# A nanobody against a molybdopterin synthase sulfur carrier subunit

The starting design was a 122-residue nanobody that sat against the sulfur carrier subunit of Sulfobacillus molybdopterin synthase, using all three CDRs and part of its framework.

Target sequence: MAQSPAPITVLFFSFAADRMNARQKTFDVDAPVSLGTFYEEWLKPQLHEPFSRWLFSVNQEWADADTPVKGGDEVAVIPPVSGG

Starting nanobody: QVQLVESGGGSVQPGGSLRLSCVVSGYTILAFDIGWFRQVPGKGLEWVSGIRPSTGRTYYADSVKGRFTISQDNAKNTVYLQMNSLKPEDTAMYYCAALRLDTEYFELDLYWGKGTQVTVSS

Predicted complex (target, then binder):
């Protein structure tokens, strides 16, 4: 089976969107990678926070650092301190 | 307004059991994904378990699989975390959270309880 050519889509909520100056970005990866590694290499340079600062979902399911992500997946970055 | 109240924490010896409750008021749990998180002072939040009440689908971190069970009672608008075979490393403040995420309109509703302490020590 061919790998999906689609990128990883990352949605940024609340002040994560402010830090990224965008609500959404796409990232091309060659192979599946853990969410933790993906965060450290692709998101942390602009978000400037440790992984543990955020809640995450992958394809609308709760996720942690060990959750694999691949092309075509949707990752949500959610600050844990949003009011209401 | 949406509020979450955790209860059921306490002190127990290793191998013991506790059942946490997260009572939600102000809105139906069916509109949210509900999660349990824990925190040791000075460390980040650790996701423990989650449930999607609308489907009943449950999720667990590897560190708790086989020991913890998340469940719901829709009539009481409540989510439970049954914690068995407790270990000292499970000691933490446990929080429940209600999350409603709209990825089409980039809307986020996130509500936290104030936490309930679980202490596992001999």
């Amino acid at each position: 089976m061919a790998q999906s050519p689609a990128p990883i889509t990352v949605l940024f909520f609340s002040f994560a969107a402010d830090r990224m100056n965008a609500r959404q970005k796409t990232f091309d990866v060659d192979a599946p990678v853990s969410l933790g590694t993906f965060y450290e290499e692709w998101l942390k340079p602009q978000l400037h926070e440790p992984f543990s600062r955020w809640l995450f979902s992958v394809n609308q399911e709760w996720a942690d650092a060990d959750t694999p992500v691949k092309g075509g997946d949707e990752v949500a970055v959610i600050p844990p301190v949003s009011g209401g | 307004q949406v509020q979450l109240v955790e209860s059921g924490g306490g002190s127990v010896q290793p191998g013991g059991s506790l059942r946490l409750s997260c009572v939600v008021s102000g809105y139906t749990i069916l509109a949210f994904d509900i999660g349990w998180f824990r925190q040791v002072p000075g460390k980040g939040l650790e996701w423990v378990s989650g449930i999607r009440p609308s489907t009943g689908r449950t999720y667990y971190a590897d560190s708790v699989k086989g020991r913890f069970t998340i469940s719901q009672d829709n009539a009481k608008n409540t989510v439970y975390l049954q914690m068995n075979s407790l270990k000292p490393e499970d000691t933490a403040m446990y929080y429940c959270a209600a999350l409603r995420l709209d990825t089409e309109y980039f809307e986020l509703d996130l509500y936290w309880g104030k936490g309930t302490q679980v202490t596992v020590s001999s």

Numbering is sequential along each chain, not by an antibody scheme. CDR3 covered the target's nonpolar strand residues Leu11, Phe13, Leu55 and Ile78. CDR1, CDR3 and the framework met around target Trp62, while CDR2 faced target Gln60 and Glu61 in the same loop. All structures and effects described here came from computation, not experiment.

## CDR3 and the neighboring CDR2 contacts

The first variant was Leu99→Gln/Asp102→Ser/Phe106→Ile. Leu99 had rested on target Trp62, Asp102 had grazed target Phe13, and Phe106 had covered target Leu11, Phe13, Arg23 and Gln24. The modelled interaction got far weaker, and no reliable pose emerged. Losing a nonpolar contact and a broad aromatic one was a plausible cause, though the three effects could not be separated.

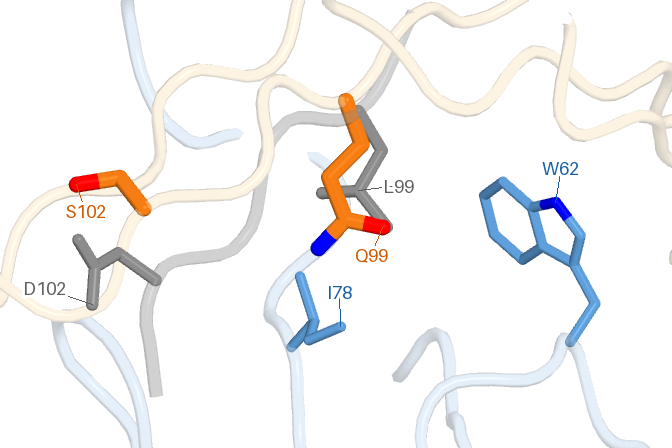
Leu99→Gln and Asp102→Ser laid onto the earlier pose by target Trp62 and Ile78, with old side chains gray, new ones orange and target residues blue. In every panel, a dashed line is a polar contact in that particular model; the description keeps to bonds found in a majority of the models.

Arg52→Glu/Leu108→Thr/Leu110→Asn changed an arginine hydrogen-bonded to the backbone of target Gln60, a leucine on target Phe13 and Ile78, and a leucine on target Leu55. The calculation strongly disfavored it and could not place the binder with confidence. An acid near target Glu61 and polar groups over the nonpolar strands may both have hurt.

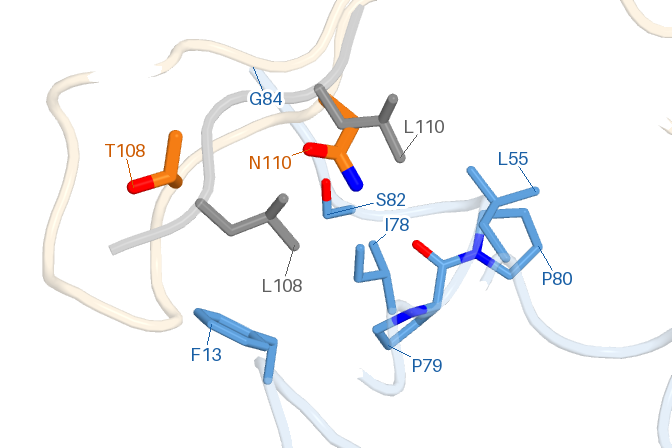
Leu110→Asn and Leu108→Thr overlaid on the earlier pose, with target Phe13, Leu55 and Ile78.

Leu110→Ile altered only the branching of the side chain on target Leu55. Predicted binding stayed about the same, and the substitution was not kept. Ile110 touched target Ser82 instead, and the surrounding contacts rearranged: binder Phe37 and Trp47 left target Trp62 and picked up target Pro80 and Leu55 respectively, while binder Asp33 gained a hydrogen bond to that tryptophan. Gains and losses apparently balanced.

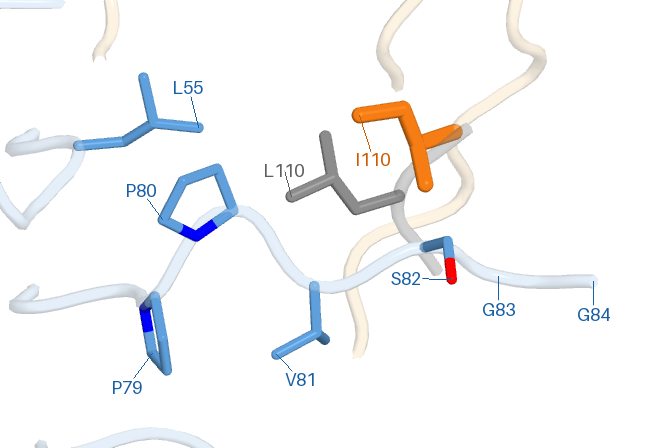
Leu110→Ile beside target Leu55 and the stretch from Pro79 to Gly84.

Asp109→Thr concerned a residue with no lasting target contact. It was predicted to diminish binding, and the pose became uncertain. The contacts did not explain this, although the aspartate may have helped shape CDR3.

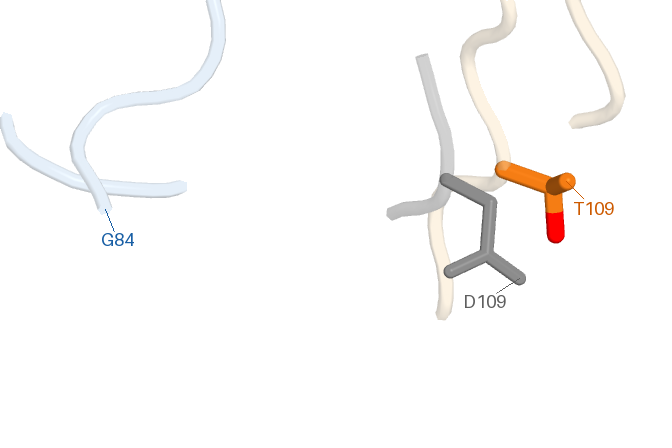
Asp109→Thr near target Gly84.

Leu101→Asp replaced a side chain lying against target Phe13 and Ile78. The modelled interaction became much weaker, with no dependable binding geometry. A carboxylate is costly to strip of water, and this nonpolar patch probably offered nothing in return.

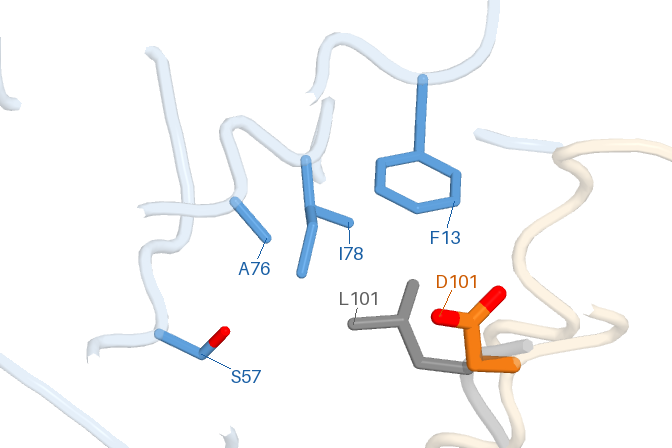
Leu101→Asp superimposed on the earlier pose, among target Phe13, Ser57, Ala76 and Ile78.

In Glu107→Arg/Leu108→Pro/Asp109→Asn, the glutamate had only brushed target Phe13, the leucine had leaned on target Phe13 and Ile78, and the aspartate had no steady partner. This variant was disfavored by the calculation. Its placement was unresolved, but proline could have distorted the loop, and removing both flanking acids might also have mattered.

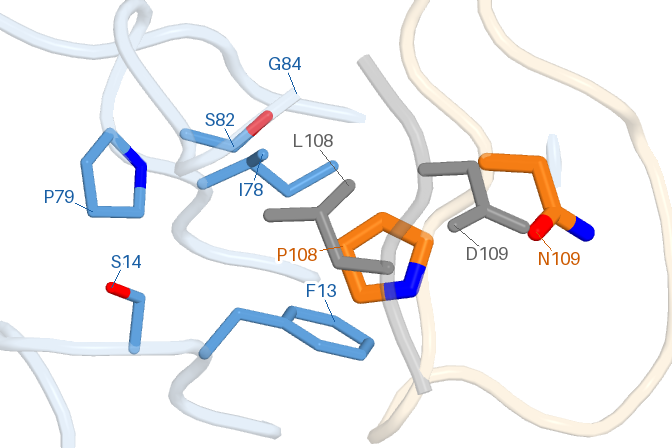
Leu108→Pro and Asp109→Asn with target Phe13, Ile78 and Gly84.

Asp102→Thr changed a residue at the very edge of target Phe13. The modelled interaction weakened, and no trustworthy pose was found. So marginal a contact hardly accounted for that; perhaps a β-branched residue suited the loop less well.

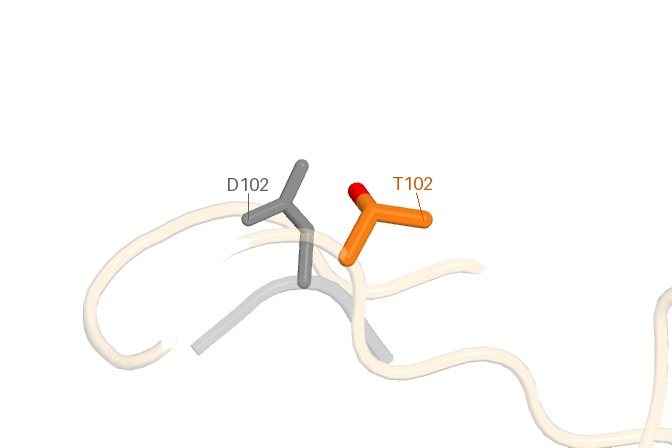
Asp102→Thr, with no target residue near enough to be drawn.

Arg57→Lys/Leu101→Ala/Glu107→Pro involved, respectively, a salt bridge to target Glu61, packing against target Phe13 and Ile78, and a glancing contact with target Phe13. It was predicted to diminish binding greatly and gave no convincing pose. Alanine probably left the nonpolar patch underfilled, though the other substitutions could have contributed.

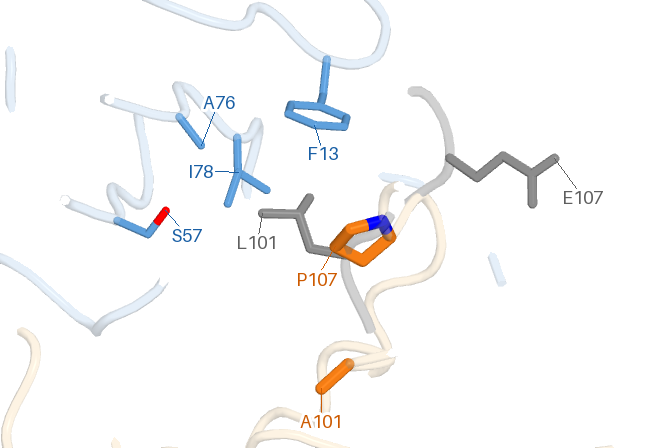
Leu101→Ala and Glu107→Pro laid onto the earlier pose, with target Phe13, Ala76 and Ile78.

## CDR2 and target Glu61

Next came Arg52→Ile/Arg57→His/Tyr111→His. Arg52 had bonded to the backbone of target Gln60, Arg57 had paired with target Glu61, and Tyr111 had touched target Gly84. The calculation heavily disfavored the combination and left its pose in doubt. Removing two positive charges beside an acidic loop was a likely contributor. The starting nanobody remained the best design so far.

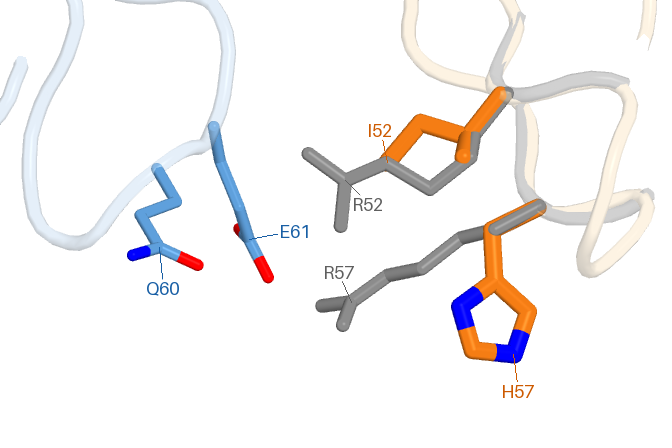
Arg52→Ile and Arg57→His overlaid on the earlier pose, facing target Gln60 and Glu61.

Tyr59→Lys exchanged a ring resting on target Glu61 for a flexible, positively charged side chain. The modelled interaction got stronger, making this the best design so far. Lys59 kept the packing, added a salt bridge to target Glu61 and hydrogen-bonded to the backbone of target Trp62. It seemed to complement the acid as the neutral tyrosine could not.

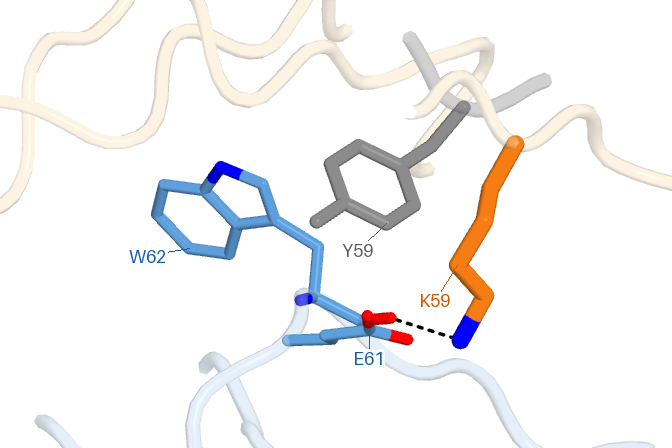
Tyr59→Lys with target Glu61 and Trp62.

## CDR1 and CDR3 around target Trp62

On the Lys59 design, Leu99→Tyr enlarged a residue touching target Trp62 and Ile78. It was predicted to diminish binding and was dropped. Tyr99 retained both contacts and hydrogen-bonded to target Ser57, but binder Leu110 and Trp112 lost their hold on target Pro80. Accommodating the ring may have cost more elsewhere than it gained locally.

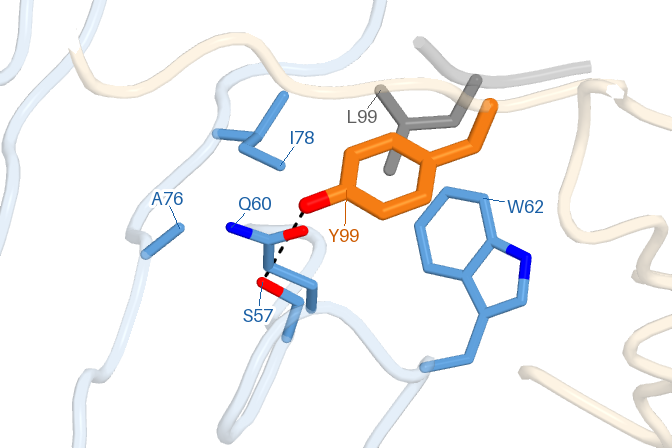
Leu99→Tyr among target Ser57, Trp62 and Ile78.

Ile34→Leu/Leu101→Asn/Leu108→Asp changed a residue that skimmed target Trp62 and both leucines on target Phe13 and Ile78. The modelled interaction got far weaker, with no well-defined pose. As with the earlier variants at these leucines, the loss of nonpolar cover was the likeliest explanation.

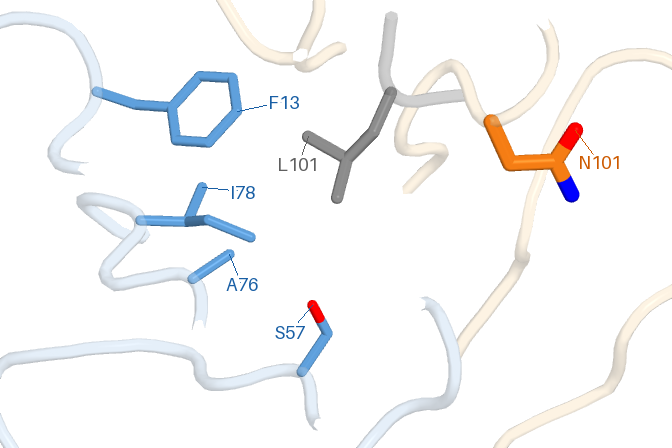
Leu101→Asn with target Phe13, Ser57, Ala76 and Ile78.

Asp33→Ser put a small neutral residue where an acid had lain against target Trp62. The calculation favored it, and it joined Lys59 in the best design so far. Ser33 formed backbone-involving hydrogen bonds with target Trp62, while binder Leu101 reached target Gln60 and binder Leu110 reached the tryptophan. Packing on target Pro80 was lost, as was the hydrogen bond from binder Lys59 to the target backbone. A closer fit and less negative charge near target Glu61 may have outweighed those losses.

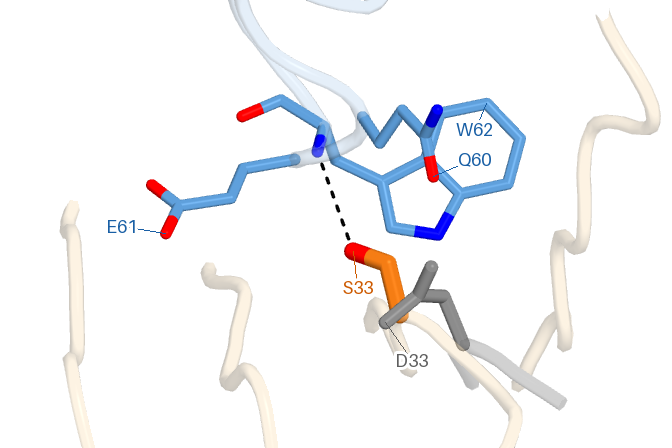
Asp33→Ser beside target Gln60, Glu61 and Trp62.

In Ile34→Val/Gly35→Glu/Thr103→His, the first two residues had scarcely reached target Trp62, and the threonine had sat on target Leu11. The set was predicted to diminish binding sharply. Glu35 hydrogen-bonded to target Trp62 and His103 touched target Leu11 and Gln60, but the binder shifted and its Ser33 lost the hydrogen bonds to the tryptophan. A side chain in place of glycine may have crowded the site.

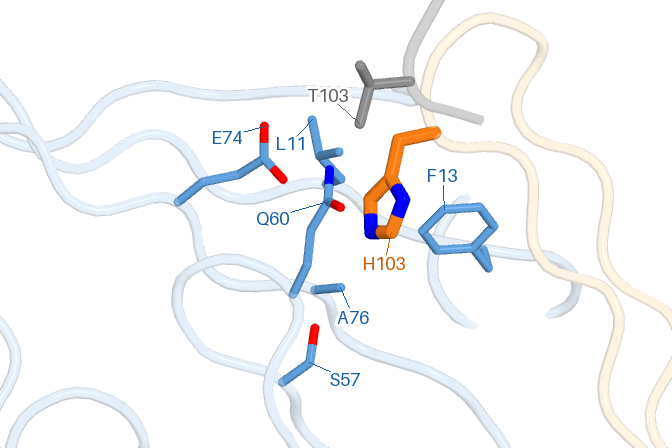
Thr103→His with target Leu11, Gln60 and Glu74.

Ala97→Leu/Leu101→Ile/Thr103→Ser was also made on the Ser33/Lys59 design. Ala97 had made only faint contact with target Trp62, Leu101 had met target Phe13 and Gln60, and Thr103 had touched target Leu11. This variant was predicted to boost binding and became the best design so far. Leu97 packed against target Trp62 and hydrogen-bonded to it through its own backbone, Ile101 kept the leucine's partners, and Ser103 hydrogen-bonded to target Gln60 and Glu74. In the framework, Leu45 replaced Trp112 on target Leu55, and Trp47 left target Trp62. Both the new packing and the polar bonds plausibly helped, but no substitution was tested alone.

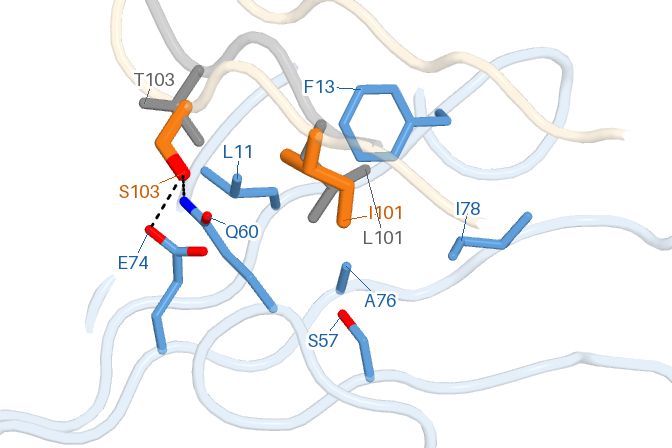
Leu101→Ile and Thr103→Ser with target Leu11, Phe13, Gln60 and Glu74.

Gly35→Arg/Ile101→Glu/Phe106→Gly replaced the glycine bordering target Trp62, the isoleucine on target Phe13 and Gln60, and the ring across target Leu11, Arg23 and Gln24. It was strongly disfavored by the calculation, which found no credible pose. Crowding, a charge on the nonpolar patch and lost aromatic packing were all possible causes.

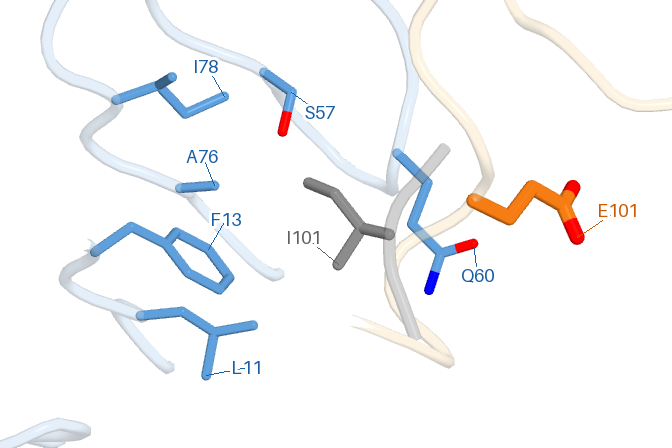
Ile101→Glu superimposed on the earlier pose, by target Phe13, Gln60 and Ile78.

Leu99→Tyr was then tried in the Leu97-containing design, where Leu99 still touched target Trp62 and Ile78. The modelled interaction got weaker, so leucine stayed. Tyr99 hydrogen-bonded to target Ser57 and the backbone of target Gln60 and Glu61, but binder Ser33 and Leu97 lost their hydrogen bonds to target Trp62. Again, the larger ring appeared to gain contacts at its neighbors' expense.

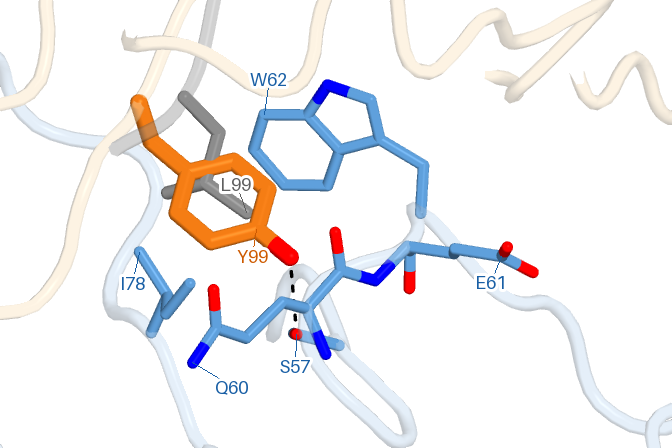
Leu99→Tyr with target Ser57, Gln60, Glu61 and Trp62.

## The whole interface

The best design overall carried Asp33→Ser/Tyr59→Lys/Ala97→Leu/Leu101→Ile/Thr103→Ser, and its modelled interaction was far stronger than that of the start, with a confidently predicted interface.

Final nanobody: QVQLVESGGGSVQPGGSLRLSCVVSGYTILAFSIGWFRQVPGKGLEWVSGIRPSTGRTKYADSVKGRFTISQDNAKNTVYLQMNSLKPEDTAMYYCLALRIDSEYFELDLYWGKGTQVTVSS

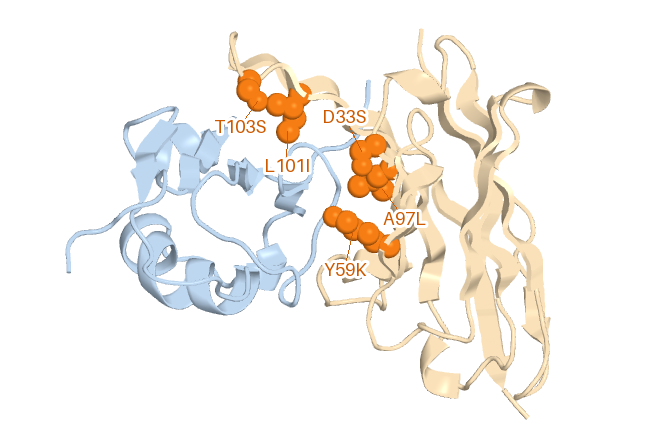
The final complex, with the target pale blue, the binder pale orange and side chains that differ from the start as orange spheres.

Against this target, the predictions favored nonpolar cover over its Leu11, Phe13 and Ile78. The clearest case was binder position 101, held by leucine or isoleucine; support for binder Phe106 and Leu108 came only from combined substitutions. Around target Trp62, they favored a small neutral serine at 33, leucine at 99 and, as part of a set, leucine at 97 with serine at 103 reaching toward target Gln60 and Glu74. Target Glu61 was best met by positive charge, with binder Arg52, Arg57 and Lys59 all forming salt bridges to it in the final model.

The predictions argued against polar or charged replacements over the nonpolar patch, against tyrosine at 99 and, less directly, against removing the CDR2 arginines or putting a long charged residue at 35. They also favored keeping binder Asp102 and Asp109, despite how little those residues touched the target.